User: What is the target, and where does the binder sit?

Model: It is a bacterial DUF411 domain-containing protein, possibly just one domain of it. The site is mostly loops, including a stretch rich in methionine and proline, bordered by short helical segments. Nothing here is measured: every structure and effect on binding is a model's prediction.

User: Here are the sequences.

Target: MHVYKTETCGCCSLWVEHMEAAGFEVTVENLSNADLMALKERHGIPLELTSCHTALAGGYVFEGHIPAQSVKSFLEDSPEVAGLAVPGMPLGSPGMEHPRPQPYDVIAFDGKGNRTVFAHIDPR

Starting binder, 82 residues: DIEEDIEYLRTMSDKQLEQKYRDFAQAALIRAGEPIDPEELDDMDPEVRRAVYERAKERSDDEMLIRMLELVIRVLDERAAQ

Here is the predicted structure of the unmutated complex.
């Protein structure tokens, strides 16, 4: 798994640790914000689904603070979509740990504007 | 509830609080659809932090996130006054 982030993104680094603890082999590349946004555009990540970091694995895009279990389940299914996203940076998502966490959705998306809820996460 | 959130933040070191500010500010600006400037987020000038908060608050619909951003700024300001 290869992760792109800005150098000073602390929550991104915590997400990398979450993925490593789950057994993923992770490499990291720091980009400027402009280069990171260009990368997201090149991979067809819809603007409304963007987060602070982007990961690539198995020919898929993983955008944002996705739980490692959701990534594992998705890769086992190997669906014909572009990837998964957790839009924004929800409080309580991996890397955004918080004493009052909030529920959020993991979204599967394709390059044609189609989106489905892959998982609903309630970290409360 | 609000008291629990501010006590959580008060247990942190200055470096941890600055990182929380950056995380909450980034999250709030993303949610608001506002531009992200890493140099602005790294700027610990109280006037810069207040400007980021006001910009995010104006457009964001995530009240809890905006509240956390406000509280972390408050704790940082309190420590600077000591």
């Amino acid at each position: 798994m290869h992760v792109y982030k800005t150098e000073t993104c602390g929550c991104c680094s915590l997400w990398v640790e979450h993925m490593e603890a789950a057994g993923f082999e992770v490499t990291v590349e720091n980009l400027s914000n402009a280069d990171l946004m260009a990368l997201k555009e090149r991979h067809g990540i819809p603007l409304e689904l963007t987060s602070c970091h982007t990961a690539l694995a198995g020919g898929y895009v993983f955008e944002g603070h996705i739980p490692a279990q959701s990534v594992k389940s998705f890769l086992e299914d190997s669906p014909e979509v572009a990837g998964l996203a957790v839009p924004g940076m929800p409080l309580g998502s991996p890397g955004m740990e918080h004493p009052r966490p909030q529920p959020y959705d993991v979204i599967a998306f394709d390059g044609k504007g189609n989106r489905t809820v892959f998982a609903h996460i309630d970290p409360r | 509830d609000i008291e629990e959130d501010i006590e959580y933040l008060r247990t942190m070191s200055d470096k941890q609080l600055e990182q929380k500010y950056r995380d909450f500010a980034q999250a709030a600006l993303i949610r608001a659809g506002e531009p992200i400037d890493p140099e602005e987020l790294d700027d610990m000038d109280p006037e810069v932090r207040r400007a980021v908060y006001e910009r995010a608050k104006e457009r964001s619909d995530d009240e809890m996130l905006i509240r956390m951003l406000e509280l972390v700024i408050r704790v940082l300001d309190e420590r600077a006054a000591q």

Binder Asp23, in helix 2, rests against target Cys11. What's Asp23 to Phe likely to do to binding?

Model: Likely diminish it greatly. No reliable pose emerges, perhaps because the ring is too bulky beside Cys11.

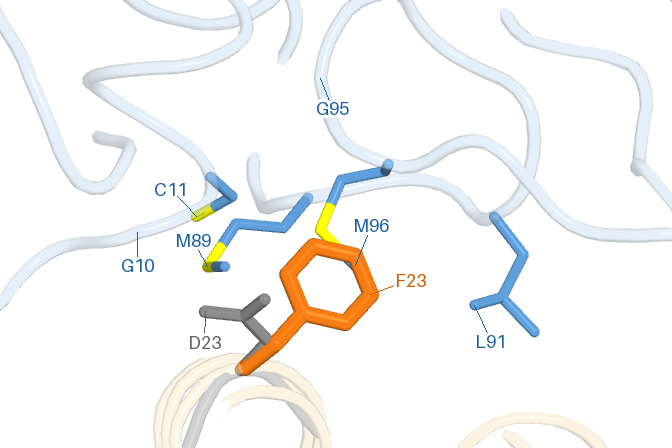
Asp23 to Phe near Gly10 and Cys11, with the old side chain gray, the new one orange and target residues blue. In every panel, a dashed line is a polar contact in that particular model; only those that persist from model to model count as bonds in the text.

User: Binder Asp5, in helix 1, forms a salt bridge with target Arg100, and Pro38, in helix 3, touches target Asn33. Would Asp5 to Tyr, Asp23 to Leu and Pro38 to Asn make the binder better?

Model: Probably not; it looks far worse, with no dependable pose. Losing two acidic groups may matter, but the replacements can't be separated.

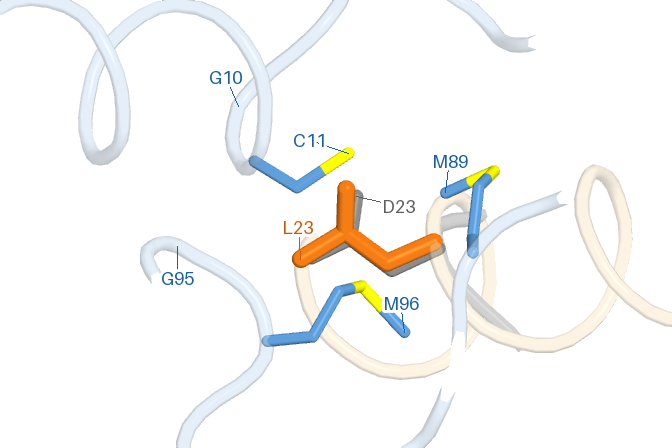
Asp23 to Leu near target Gly10, Cys11 and Met89.

User: In helix 2, Gln19 contacts target Gly10 and Lys20 grazes target Glu97. Do Gln19 to His, Lys20 to Trp and Asp5 to Tyr undermine the running best?

Model: Yes, severely, the predictions say. The binder's placement becomes uncertain, so no contacts explain it.

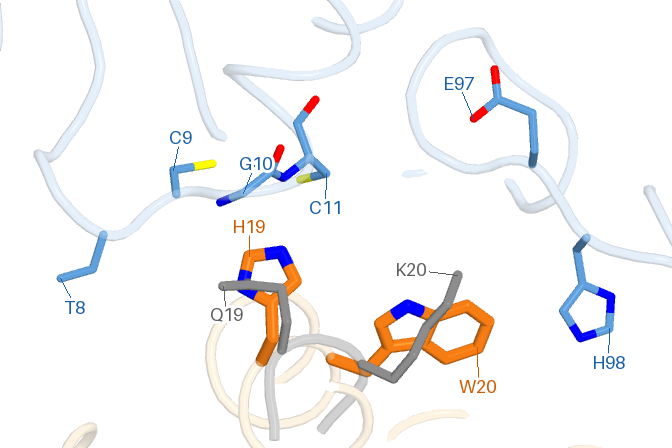
Gln19 to His and Lys20 to Trp near target Gly10 and Glu97.

User: Helix 2's Ala27 and Ile30 touch target Met89, Ile30 also meets Ser51, and helix 3's Asp42 brushes target Thr8. What is the expected outcome of Ala27 to Pro, Ile30 to Tyr and Asp42 to Ser?

Model: Probably diminished binding. The binder shifts: Pro27 keeps Met89, Tyr30 meets target Met37, Lys40 and Thr50, and Ser42 holds no steady contact. Proline may strain the helix, though this mutant doesn't isolate it.

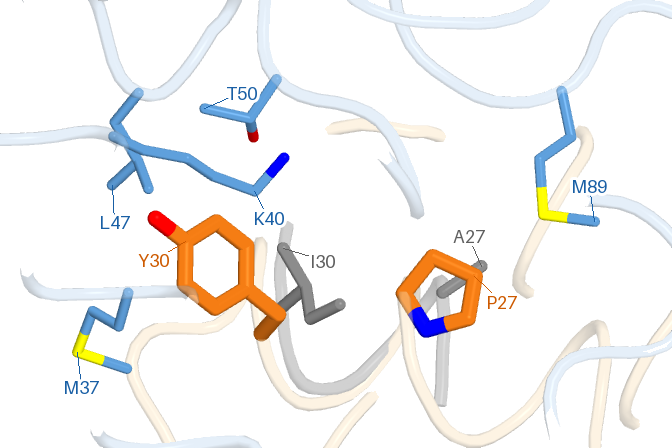
Ile30 to Tyr and Ala27 to Pro near target Met37, Lys40 and Met89.

User: Binder Phe24 leans on target Leu91, and Met68, in helix 5, on target His98. What are Asp23 to Thr, Phe24 to Met and Met68 to Asn likely to do?

Model: Likely weaken binding sharply. No trustworthy pose remains, leaving the cause open.

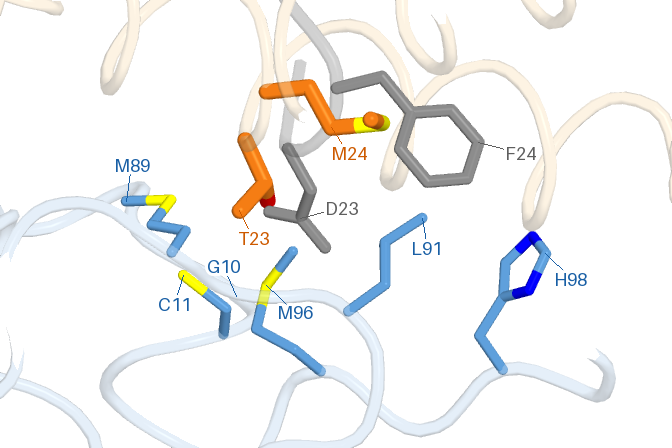
Asp23 to Thr and Phe24 to Met near target Cys11 and Leu91.

User: Met64, in helix 5, touches target Leu91, Arg100 and Gln102. Would Met64 to Gln make the binder better?

Model: Probably, yes, and this becomes the running best. Gln64 still lies against Leu91 and adds a hydrogen bond to its backbone. The pose shifts, with binder Asp5 bonding to His98 and Gln19 to Thr8's backbone. The amide plausibly helps by satisfying a loop backbone group that methionine cannot.

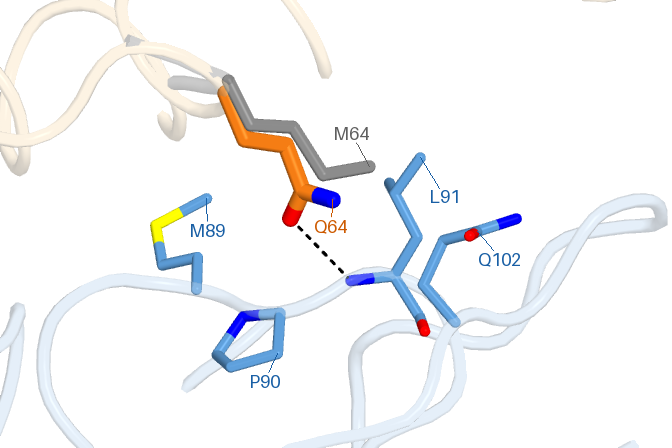
Met64 to Gln near target Pro90, Leu91 and Gln102.

User: Binder Gln26 now touches target Thr6 and hydrogen-bonds to Asn33 and Cys52's backbone. Ala27 touches Met89, and loop residue Ile36 bonds through its backbone to Asn33. Do Gln26 to Ala, Ala27 to Gln and Ile36 to Phe undermine the running best?

Model: Yes, heavily, as modelled. Gln27 bonds to the backbone of target Thr50 and Cys52, but Ala26 loses steady contact and Phe36 merely rests on Asn33. The new bonds apparently don't repay the losses.

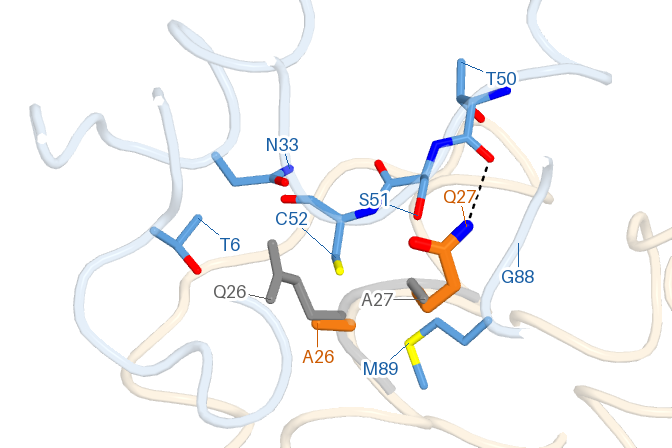
Ala27 to Gln and Gln26 to Ala near target Thr6, Cys52 and Met89.

User: Helix 1's Leu9 has no steady contact, Ala27 touches Met89, and loop residue Glu34 skims target Met37. What is the expected outcome of Leu9 to Phe, Ala27 to Gly and Glu34 to Val?

Model: Probably improved binding, and all three join Gln64 in the running best. Phe9 settles against His98, while Gly27 and Val34 only graze Met89 and Met37. Binder Arg31 gains contact with Gly88. The added ring or the room glycine leaves could help, but no replacement earns the credit alone.

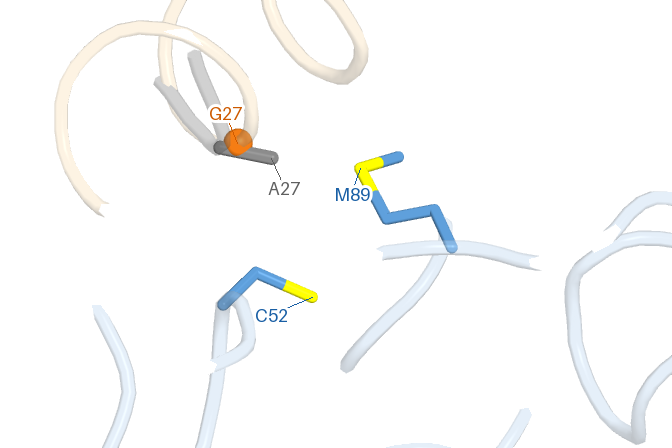
Ala27 to Gly near target Cys52 and Met89.

User: Asp23 now hydrogen-bonds to the backbone of target Gly10 and Cys11, Ile30 touches target Lys40 and Cys52, and Gln64 holds Leu91. What are Asp23 to Ser, Ile30 to Leu and Gln64 to His likely to do?

Model: Likely diminish binding greatly. No convincing pose forms, possibly because two backbone anchors change together.

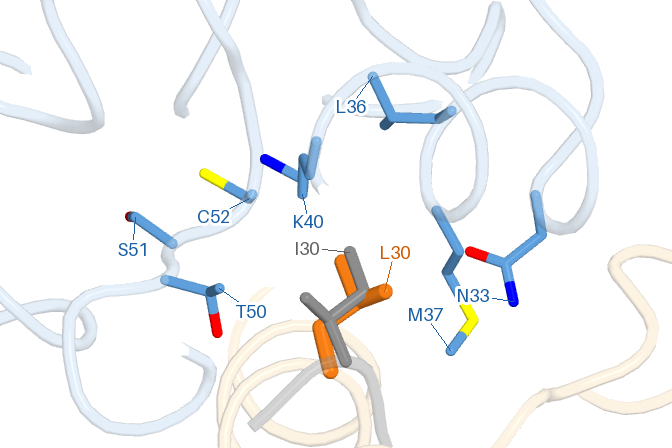
Ile30 to Leu near target Lys40 and Cys52.

User: Arg31, in helix 2, bonds to the backbone of target Leu47 and Glu48 and touches Thr50 and Gly88. Would Arg31 to Trp make the binder better?

Model: Probably not; it looks far worse. Trp31 lies against Glu48, Pro87 and Gly88 but makes neither bond. Surface contact seems a poor substitute for arginine's several hydrogen-bond donors.

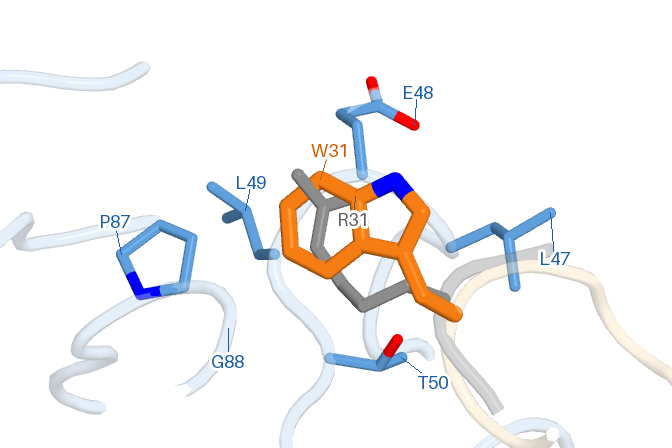
Arg31 to Trp near target Leu47, Glu48 and Gly88.

User: Asp5 pairs with target Arg100 and bonds to His98. Does Asp5 to Tyr alone undermine the running best?

Model: Yes, the predicted loss is large. Tyr5 touches Leu91, His98 and Arg100 and bonds to Gln102, but carries no charge. Binder Glu4 takes up a salt bridge with Arg100, apparently without compensating.

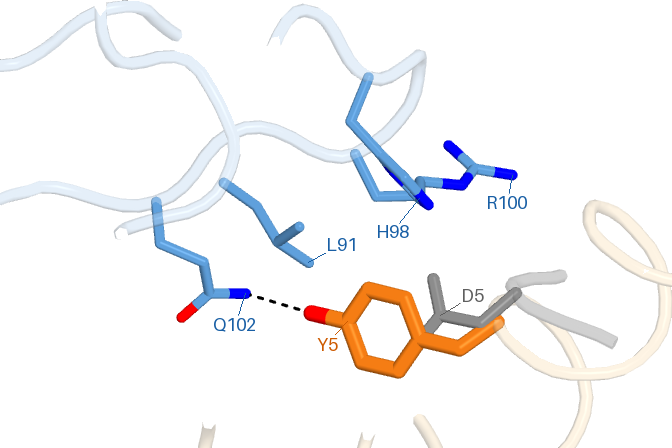
Asp5 to Tyr near target His98, Arg100 and Gln102.

User: Leu65, in helix 5, rests on target Met89. What is the expected outcome of Leu65 to Tyr?

Model: Probably diminished binding. Tyr65 reaches Gly88 as well, but binder Phe24 loses Met89 and Arg31 loses Gly88, suggesting that the ring crowds its neighbours.

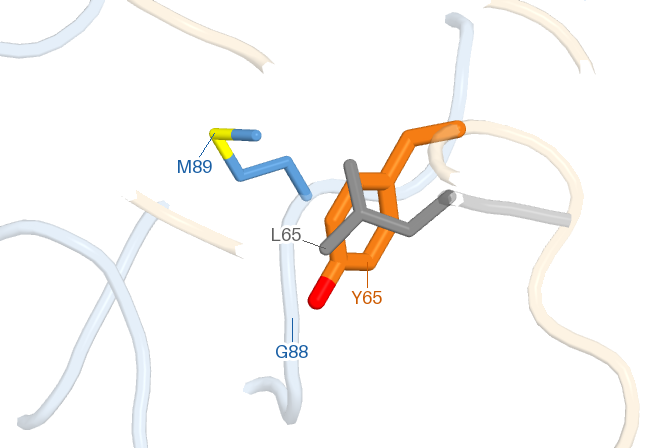
Leu65 to Tyr near target Gly88 and Met89.

User: What's Asp5 to Leu likely to do at that His98 and Arg100 contact?

Model: Likely weaken binding substantially. Leu5 only touches His98, giving up both polar interactions. Since it is much smaller than tyrosine, bulk alone seems not to be the problem.

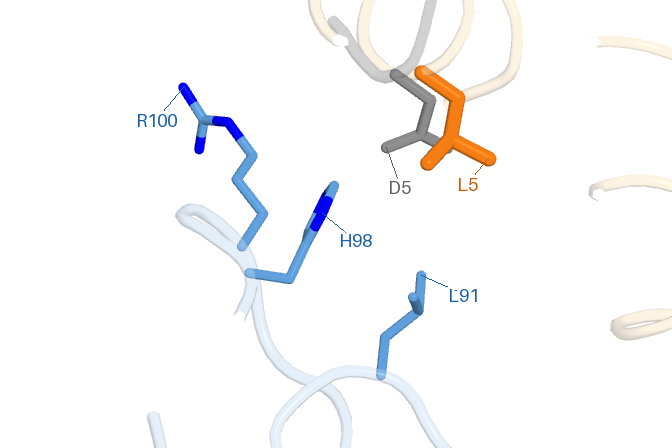
Asp5 to Leu near target His98 and Arg100.

User: Gln26 now bonds to target Thr6, while Asp5 and Arg31 hold the contacts described. Would Asp5 to Asn, Gln26 to Thr and Arg31 to Asn make the binder better?

Model: Probably not; it looks far worse. Asn5 keeps the His98 bond without the salt bridge, Thr26 hardly reaches Thr6, and Asn31 bonds to Thr50 instead of Leu47 and Glu48. Lost charge and lost reach may both contribute.

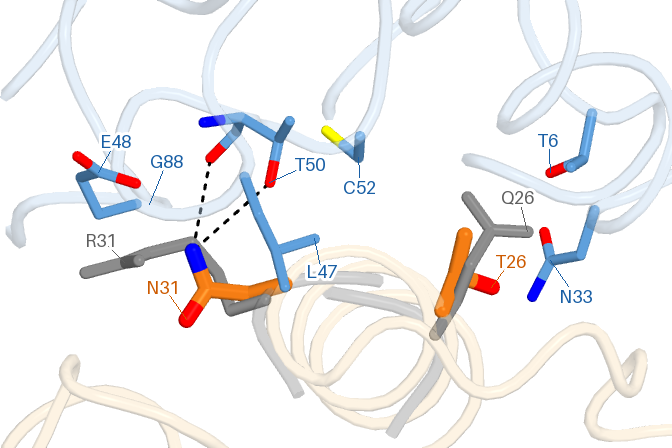
Arg31 to Asn and Gln26 to Thr near target Thr6, Glu48 and Thr50.

User: Binder Asp1's backbone bonds to target Arg100, Asp23 holds Gly10 and Cys11, and Val34 brushes Met37. Do Asp1 to Gln, Asp23 to Leu and Val34 to Phe undermine the running best?

Model: Yes, badly, by prediction. Gln1 bonds to Arg100, Phe34 finds no steady partner, and Leu23 touches Cys11 and Met96 without hydrogen bonds. That loss is a plausible cause, given the other mutants lacking Asp23.

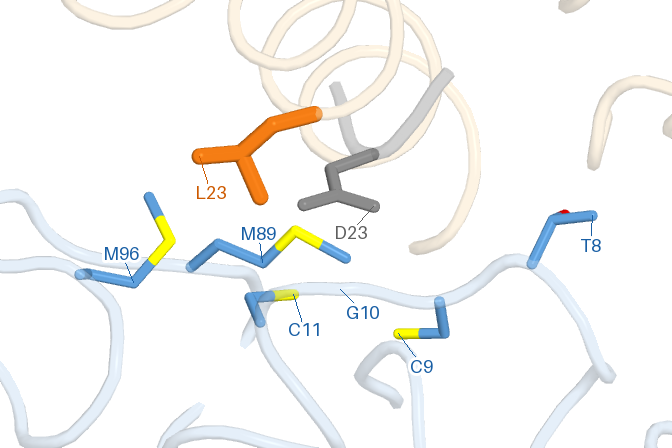
Asp23 to Leu near target Gly10, Cys11 and Met96.

User: Phe24 now rests on target Met89 and Met96, Arg31 holds Leu47 and Glu48, and neighbouring Ala32 skims Leu47. What is the expected outcome of Phe24 to Met, Arg31 to Asn and Ala32 to Ser?

Model: Probably much diminished binding. Met24 only grazes Met89, Asn31 bonds to Thr50's backbone, and Ser32 still skims Leu47. Thinner packing and the missing arginine could each matter.

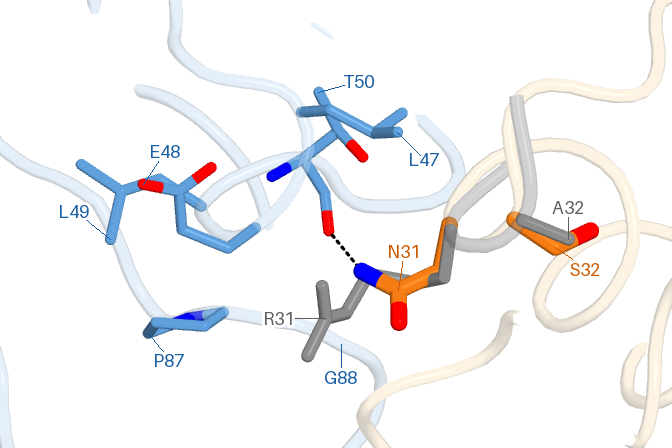
Arg31 to Asn and Ala32 to Ser near target Leu47, Glu48 and Thr50.

User: What's Arg31 to Ser alone likely to do, given arginine's bonds to Leu47 and Glu48?

Model: Likely diminish binding greatly. Ser31 makes no lasting contact and the pose shifts. Serine is presumably too short to bridge the gap.

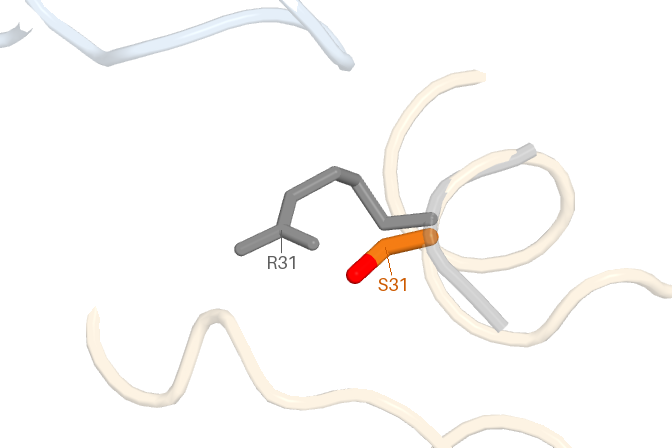
Arg31 to Ser, with no target residue close enough to be drawn.

User: Which design is best overall?

Model: The one carrying Met64 to Gln, Leu9 to Phe, Ala27 to Gly and Glu34 to Val. It is predicted to be far better than the start, with a confidently modelled interface.

Its sequence: DIEEDIEYFRTMSDKQLEQKYRDFAQGALIRAGVPIDPEELDDMDPEVRRAVYERAKERSDDEQLIRMLELVIRVLDERAAQ

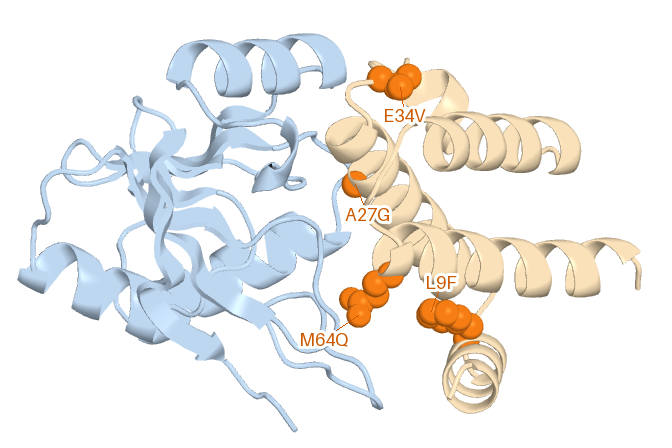
The final complex, with the target pale blue, the binder pale orange and side chains that differ from the start as orange spheres.

User: What does this target want from a binder?

Model: The predictions favor precise polar anchors, several aimed at the target's backbone. These are binder Asp5 for His98 and Arg100, Asp23 for Gly10 and Cys11, a long Arg31 for Leu47 and Glu48, and Gln64 for Leu91. Gln19 and Gln26 add bonds to Thr8 and Thr6.

Hydrophobic side chains fill in between: binder Phe24 and Leu65 on Met89, Met68 on Leu91, Ile30 by Cys52, and Tyr8 and Phe9 on His98. The best design has glycine at 27, though Gly27, Phe9 and Val34 are supported only as a group.

The predictions argue against removing the charge at 5, replacing Asp23 or Arg31, putting tyrosine at 65, or trading the anchors' hydrogen bonds for hydrophobic bulk.